Mutating a helical minibinder against a DUF1492 protein

A surface that mixes nonpolar side chains with charged and amide groups poses a double problem: a binder must cover the greasy parts while leaving the polar ones with partners or access to water. The target here, a DUF1492 domain-containing protein, presented such a site, mostly on helices, to a 64-residue minibinder. All structures and outcomes below were predicted by computer, and none was tested experimentally.

Target sequence: MTEDELKKELKKISGYDKIIKNLNLELQYIEDGIFSKSVLTNSKVKTSLSNRTENKVVDTLGMKDNIVDQIQVLITDRNKLIEYISMADDPEERLILHSWYVLGKSWGEIADQFEISQSKIFNKKRQAIQNVCEKLNNIS

Starting binder sequence: SEVFERGWSLWEKFYAYQSHGGGLDEMRELISQLKEIRDAVESEGTKSSIQSMIDSFERYVDSQ

This is the structural model for those sequences.
């Protein structure tokens, strides 16, 4: 694996997080819809319309379960990418990669966290990527 | 640097629970430990990074 390939893989983490965020918002929308329909169904109206509402609630719960399963798969795949960061031996290198690729911190924020210049953060990140690549390439 | 190692260990444990499912009580305890580290650290940049992790982990746990 080249350094450019490793960076490309790590950049996918933010893509996973965006998809997970959007799926969680969809879950919230579905749950709000179920609550509203459940309250309406619990009214005194007992008709064949109640059966249609019940079937839609069951179908909606099936959609919810599917979305939950998708989120879990995405979290699992996303966390496998984070394991590359764990291969950096130096704790500062791991935290720099994590701050950038996982937390989405700016270079200024990372530099402030470590109390060093942005130029030094860039150099530490480059070394971290190289060290992870060397470890990956030594694993046959 | 000891703060960095402890923070990383908590990150890794949380990601492991996420990947395997379950362990919500354990994940809440990890968040509590992150809050203790955040409160003990003087650097505002470091506090902010730890707070970002706390927020992300709480959103996950609250959605379960």
């Amino acid at each position: 694996m080249t350094e450019d390939e490793l960076k490309k893989e790590l950049k996918k983490i933010s893509g996973y997080d965006k998809i997970i965020k959007n799926l969680n918002l969809e879950l919230q929308y579905i749950e709000d819809g179920i609550f509203s329909k459940s309250v309406l169904t619990n009214s005194k109206v007992k008709t064949s319309l109640s059966n249609r509402t019940e079937n839609k609630v069951v179908d909606t719960l099936g959609m919810k379960d599917n979305i939950v399963d998708q989120i879990q798969v995405l979290i699992t795949d996303r966390n496998k990418l984070i394991e590359y960061i764990s291969m950096a031996d130096d704790p500062e290198e791991r935290l720099i990669l994590h701050s950038w690729y996982v937390l989405g911190k700016s270079w200024g924020e990372i530099a402030d966290q470590f109390e060093i210049s942005q130029s030094k953060i860039f150099n530490k990140k480059r070394q971290a990527i190289q060290n992870v690549c060397e470890k990956l390439n030594n694993i046959s | 640097s000891e703060v960095f190692e402890r923070g990383w260990s908590l990150w890794e444990k949380f990601y492991a629970y996420q990947s395997h499912g379950g362990g919500l009580d354990e994940m809440r305890e990890l968040i509590s430990q992150l809050k203790e580290i955040r409160d003990a650290v003087e650097s505002e940049g470091t506090k902010s990074s730890i707070q970002s992790m706390i927020d992300s982990f709480e959103r996950y746990v609250d959605s379960q």

Each mutant was made from the best design so far, initially the starting binder, and compared with it. The first, E5L, replaced Glu5 on the binder's first helix, which lay against target Pro91 and formed a salt bridge with Arg94. Predicted binding favored the starting design by a wide margin. The mutant could not be placed reliably on the target, so its contacts were unknown, but leucine has no charge with which to pair with an arginine.

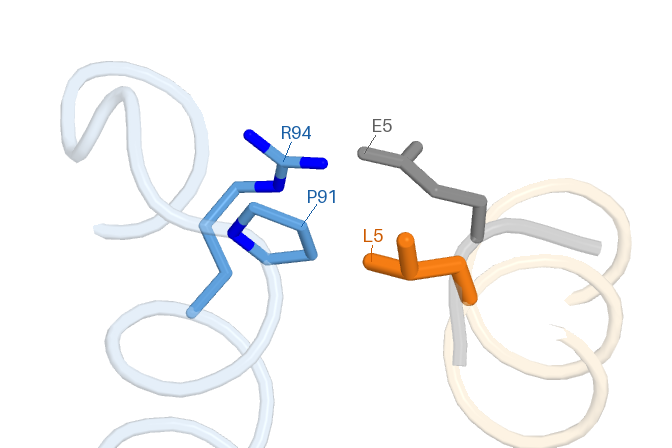
E5L laid onto the earlier pose, with the old side chain gray, the new one orange, and target Pro91 and Arg94 blue. The close-ups each come from a single predicted structure, whose polar contacts are dashed; the text goes by what most predictions agree on, which may be fewer bonds.

Q18Y+S49T changed binder Gln18, which touched target Ile75 and hydrogen-bonded to Gln72 and Asn79, and binder Ser49, which hydrogen-bonded to target Gln113. This form was predicted to grip far less tightly. No dependable binding geometry emerged. Tyrosine may have been too bulky for the glutamine's place, but the two mutations could not be judged separately.

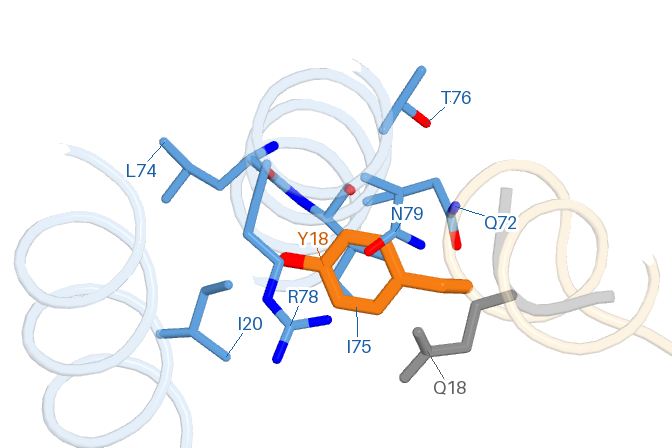
Q18Y laid onto the earlier pose, near target Gln72, Ile75 and Asn79.

E5R reversed the charge of binder Glu5, the partner of target Pro91 and Arg94. Modelled binding went down sharply. The complex had no trustworthy arrangement, plausibly because attraction to Arg94 had become repulsion.

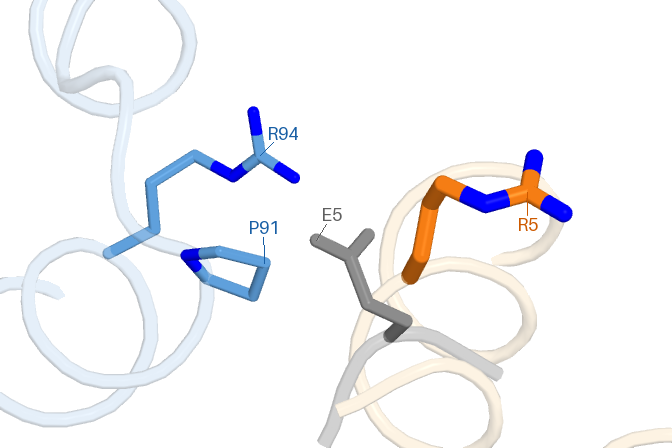
E5R beside target Pro91 and Arg94.

F4K put lysine in place of binder Phe4, which rested against target Glu92, Leu95 and Phe114. It rendered the binder far less sticky in the prediction. Its position on the target was uncertain; burying a charge against leucine and phenylalanine would probably be costly.

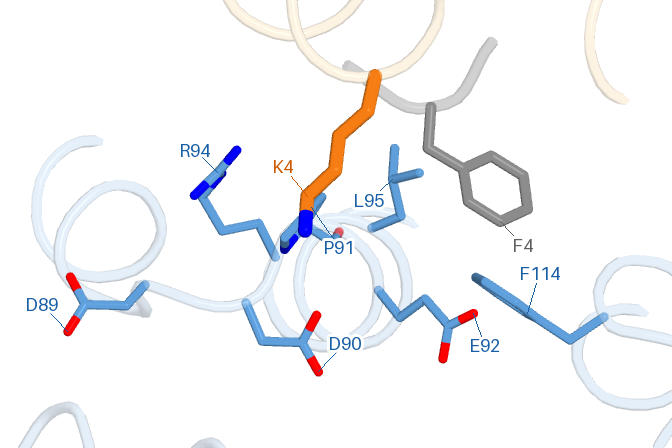
F4K laid onto the earlier pose, near target Glu92, Leu95 and Phe114.

T46I altered Thr46 on the binder's third helix, which hydrogen-bonded to the backbone of target Gln113. It neither helped nor hurt computed binding and was not kept. Ile46 leaned on Gln113 instead, suggesting that the hydrogen bond was dispensable or that packing made up for it.

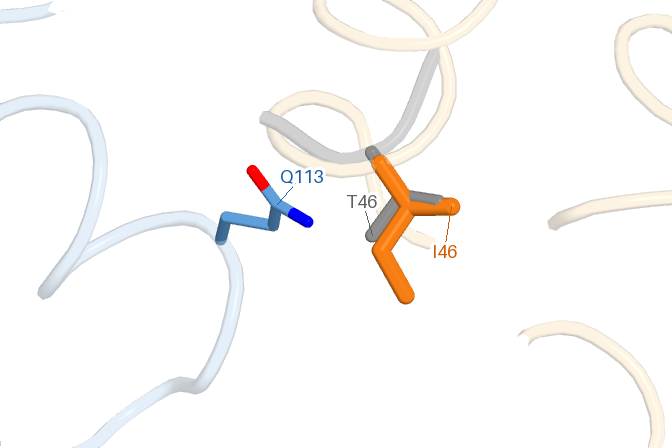
T46I beside target Gln113.

W8T shrank binder Trp8, whose rings lay among target Ile85, Ser86, Arg94 and His98. The starting design held a large advantage in predicted binding. No reliable complex was found, and threonine was probably too small to cover that patch.

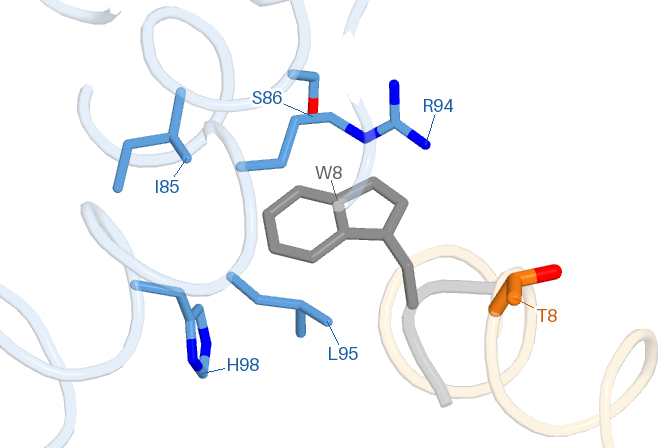
W8T laid onto the earlier pose, among target Ile85, Ser86, Arg94, Leu95 and His98.

S49L exchanged binder Ser49, the third-helix residue hydrogen-bonded to target Gln113, for leucine. This form was predicted to grip much more tightly and became the best design so far. Leu49 nestled against target Leu95 and Phe114. Elsewhere, binder Phe4 reached target Pro91, binder Trp8 reached Leu95, and binder Ser19 gained a backbone hydrogen bond with target Gln72. Covering nonpolar surface apparently outweighed the lost hydrogen bonds, which included those from binder Thr46 and Ser48 to target Gln113 and Lys105.

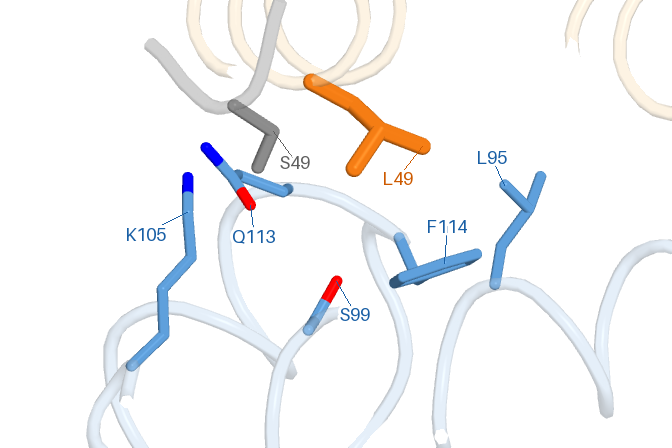
S49L with target Leu95, Gln113 and Phe114.

With Leu49 in place, E5Y+E44K changed binder Glu5, still paired with target Arg94 beside Pro91, and binder Glu44, which only grazed target Glu115. Expected binding fell steeply, and the mutant had no well-defined placement. Losing the acid at position 5 would fit the earlier results, although a contribution from E44K could not be excluded.

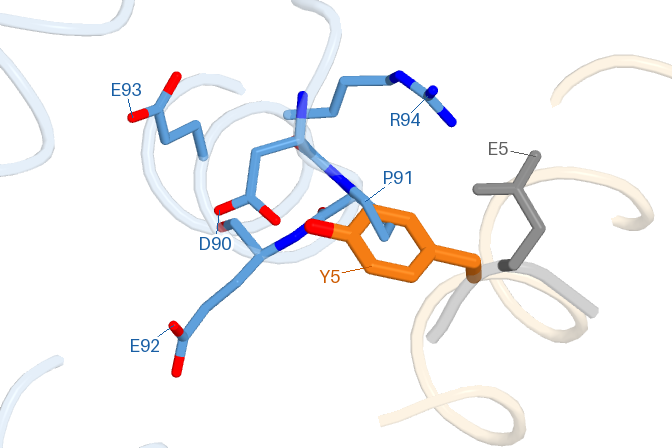
E5Y laid onto the earlier pose, near target Pro91 and Arg94.

G7V added a side chain at Gly7, a residue of the binder's first helix with no consistent target contact. It made the binder stickier in the prediction and was carried forward. Val7 met target Leu95, while binder Trp11 and Leu49 left that residue and picked up target Leu103 and Gln113, respectively. The new nonpolar contact may have helped, as may removing a flexible glycine from a helix.

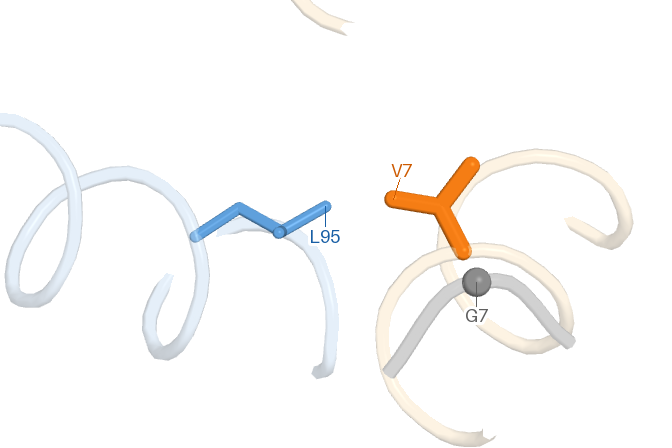
G7V beside target Leu95.

F4L trimmed binder Phe4, which by then touched target Pro91, Glu92, Leu95 and Phe114. The mutation hurt predicted binding. Leu4 kept the other partners but lost Phe114, and binder Val7 and Trp11 came away from target Leu95 and Leu103. Nonpolar character alone seemed insufficient without the ring's reach.

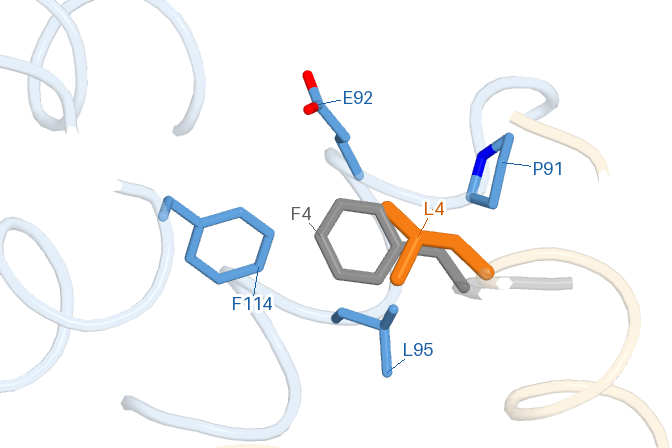
F4L with target Pro91, Glu92, Leu95 and Phe114.

Y60R replaced Tyr60, near the end of the binder's third helix, which only brushed target Ile75. The computed advantage went heavily to the best design so far. Arg60 formed a salt bridge with target Asp17 but also sat near the like charge of target Arg78. Binder Gln18 switched its hydrogen bond from target Asn79 to Arg78, and packing shifted elsewhere. Repulsion and rearrangement may have cost more than the salt bridge returned.

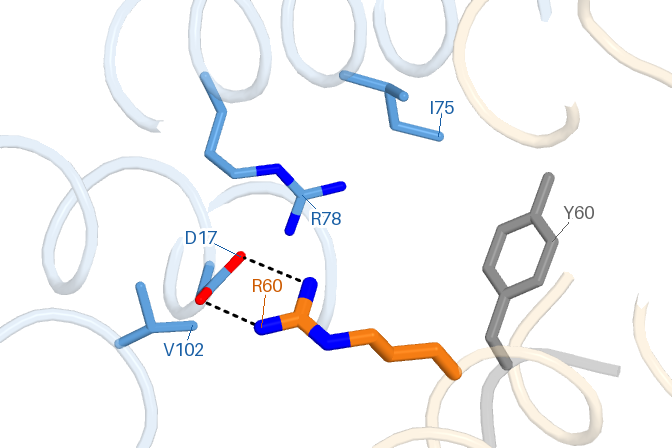
Y60R with target Asp17, Ile75 and Arg78.

E5D shortened binder Glu5, which in this design's model touched target Pro91 without a steady salt bridge. Predicted binding stayed put, and glutamate was retained. Asp5 touched Pro91 and paired with target Arg94. Set beside the leucine and arginine mutants, this suggested that negative charge mattered more here than length.

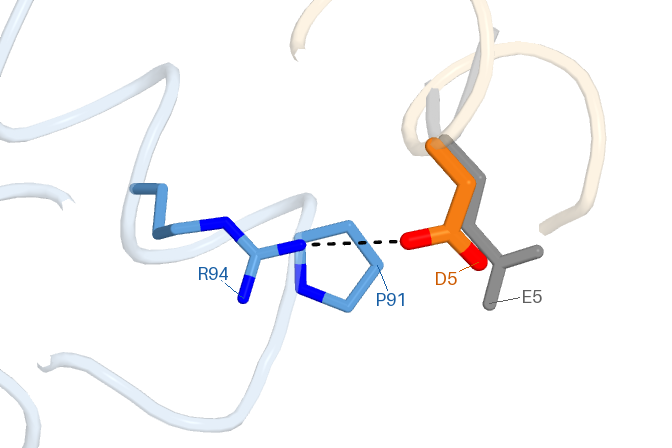
E5D beside target Pro91 and Arg94.

F4V placed valine at binder Phe4, the ring spanning target Pro91, Glu92, Leu95 and Phe114. It left the modelled binder far less sticky. Val4 held Pro91 and Leu95 but lost Glu92 and Phe114, and binder Val7 slipped off Leu95. New hydrogen bonds from binder Trp11 and Gln18 to target His98 and Arg78 apparently did not compensate. The penalty exceeded leucine's, consistent with a need for size here.

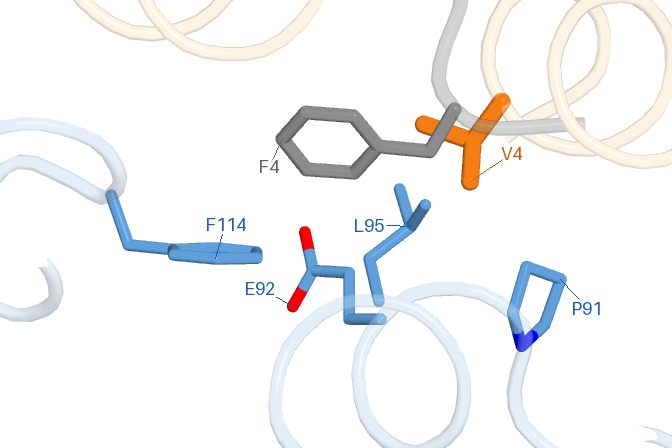
F4V with target Pro91, Glu92, Leu95 and Phe114.

Y15W enlarged Tyr15 on the binder's first helix, which lay against target Asn79, Ile82 and His98, with a hydrogen bond to His98 and a backbone one to Asn79. It hurt computed binding badly. Trp15 touched target Asn79 and Glu83, giving up Ile82, His98 and the hydrogen bonds. Tyrosine's shape and hydroxyl probably suited this spot in a way the larger indole could not.

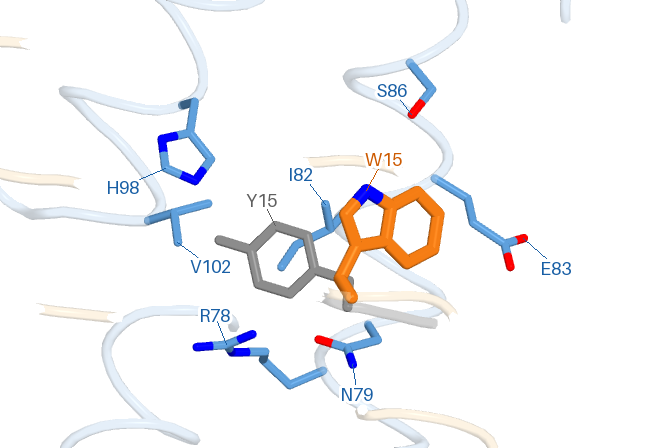
Y15W with target Asn79, Ile82, Glu83 and His98.

G45Y+Y60I changed both ends of the binder's third helix, where Gly45 lightly touched target Asp112, Gln113 and Glu115, and binder Tyr60 skimmed target Ile75. Predicted binding strongly favored the best design so far. The mutant found no convincing placement. Crowding at position 45 or loss of the tyrosine at 60 could each have been responsible.

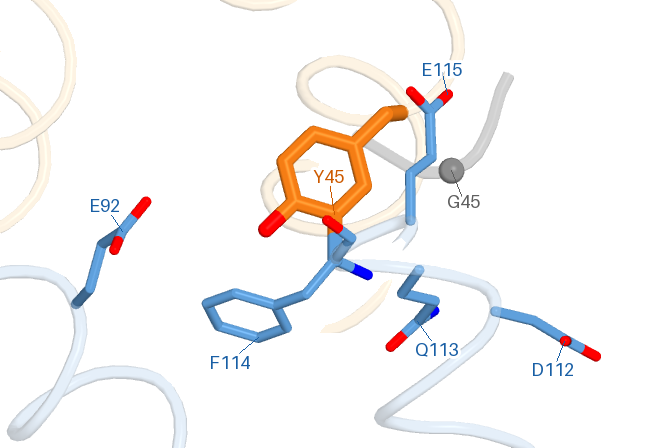
G45Y with target Asp112, Gln113 and Glu115.

W11V+H20A reduced two side chains on the binder's first helix: Trp11, which pressed on target His98 and Leu103, and His20, which had no lasting target contact. This form was predicted to grip more tightly, and both mutations were kept. Val11 only grazed His98, as Ala20 did target Gln72. Binder Trp8 gained a hydrogen bond to target Ser86, and binder Met53 met target Leu95 as binder Val7 left it. The smaller residues may have let their neighbors settle, but their own contacts did not explain the gain, and neither could be credited alone.

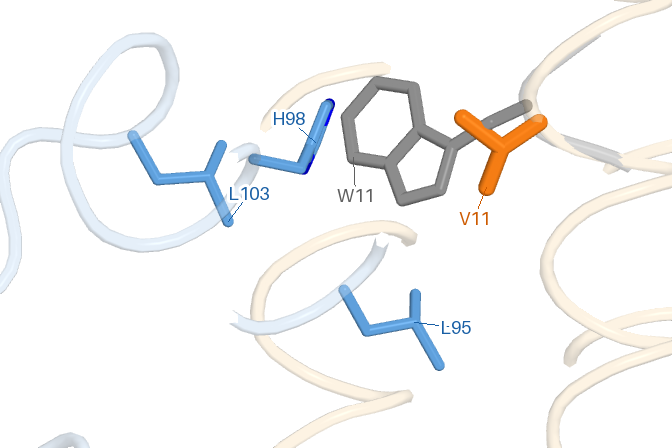
W11V with target Leu95, His98 and Leu103.

W8F substituted phenylalanine for binder Trp8, then touching target Ile85, Ser86, Arg94, Leu95 and His98 and hydrogen-bonded to Ser86. Expected binding held about level, so tryptophan stayed. Phe8 lost the hydrogen bond and His98 but kept the rest, while binder Val11 closed onto His98. Given the threonine result, broad coverage by a ring seemed to be what counted.

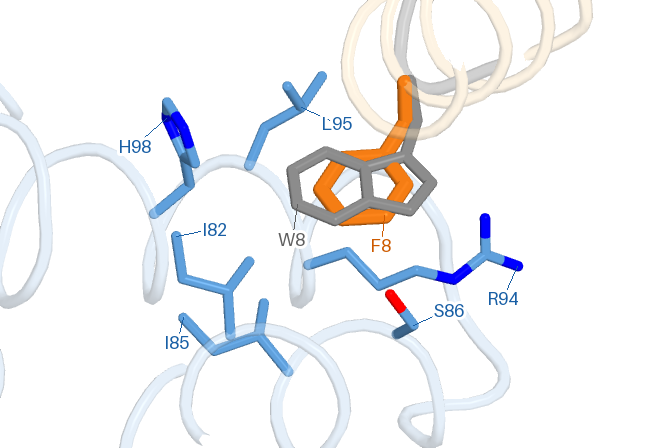
W8F among target Ile85, Ser86, Arg94, Leu95 and His98.

E44P introduced proline at Glu44, at the start of the binder's third helix and in marginal contact with target Glu115. The modelled binder was no more or less sticky, and the mutation was set aside. Pro44 made the same faint contact. Proline is often tolerated in a helix's first turn, which may explain the indifference.

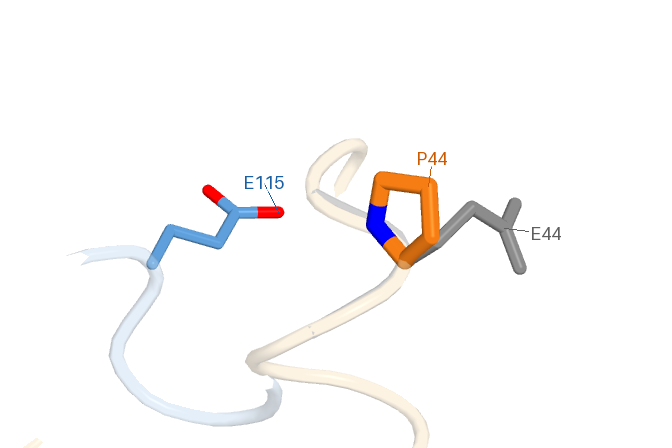
E44P beside target Glu115.

S43D changed Ser43, a binder loop residue hydrogen-bonded to target Glu115. It neither helped nor hurt predicted binding and was not adopted. Asp43 lost the bond and brought a like charge near Glu115, perhaps at little cost because water could screen the pair.

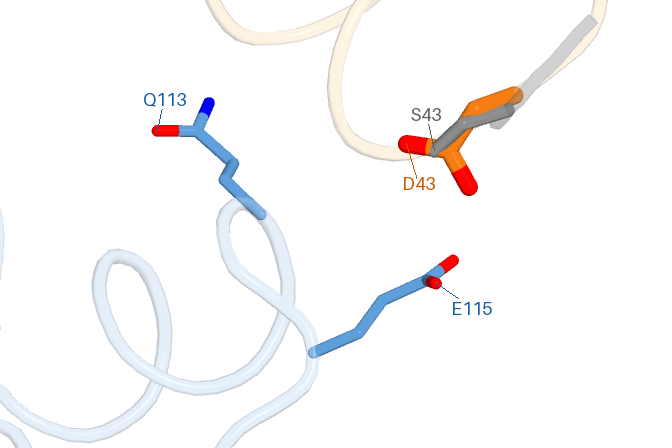
S43D with target Gln113 and Glu115.

The best design overall carried G7V+W11V+H20A+S49L and was predicted to bind far better than the start, with a confidently modelled interface.

Final binder sequence: SEVFERVWSLVEKFYAYQSAGGGLDEMRELISQLKEIRDAVESEGTKSLIQSMIDSFERYVDSQ

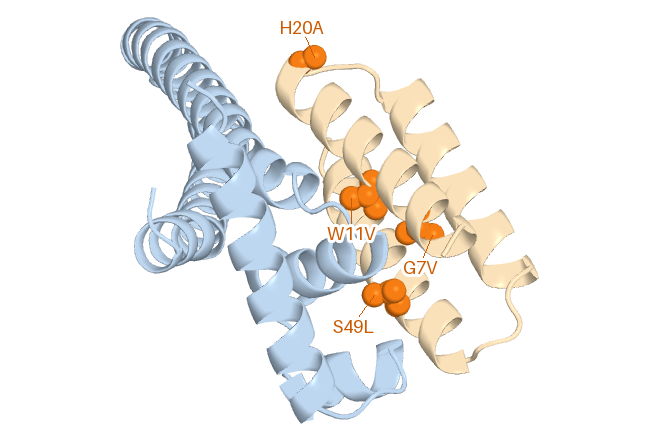
The final complex, with the target pale blue, the binder pale orange, and the side chains of G7V+W11V+H20A+S49L as orange spheres.

Taken together, the predictions favored nonpolar cover for target Leu95 and Phe114. On the binder, that meant phenylalanine at position 4 and leucine at 49, supported by Met53, with valine preferred to glycine at 7. They also favored an aromatic ring at binder position 8, either acid at 5 near target Arg94, and tyrosine at 15 against target Ile82 and His98. Binder Glu12, Gln18 and Ser19 supplied hydrogen bonds around target Ser86 and Asn79, though their separate worth was not established, and small residues at binder positions 11 and 20 were favored as a pair.

Binder positions 43, 44 and 46 tolerated the mutations tried. The changes to avoid, according to the predictions, were a smaller or charged residue at 4, loss of the acid at 5, a small polar residue at 8, tryptophan at 15, and arginine at 60 beside target Arg78.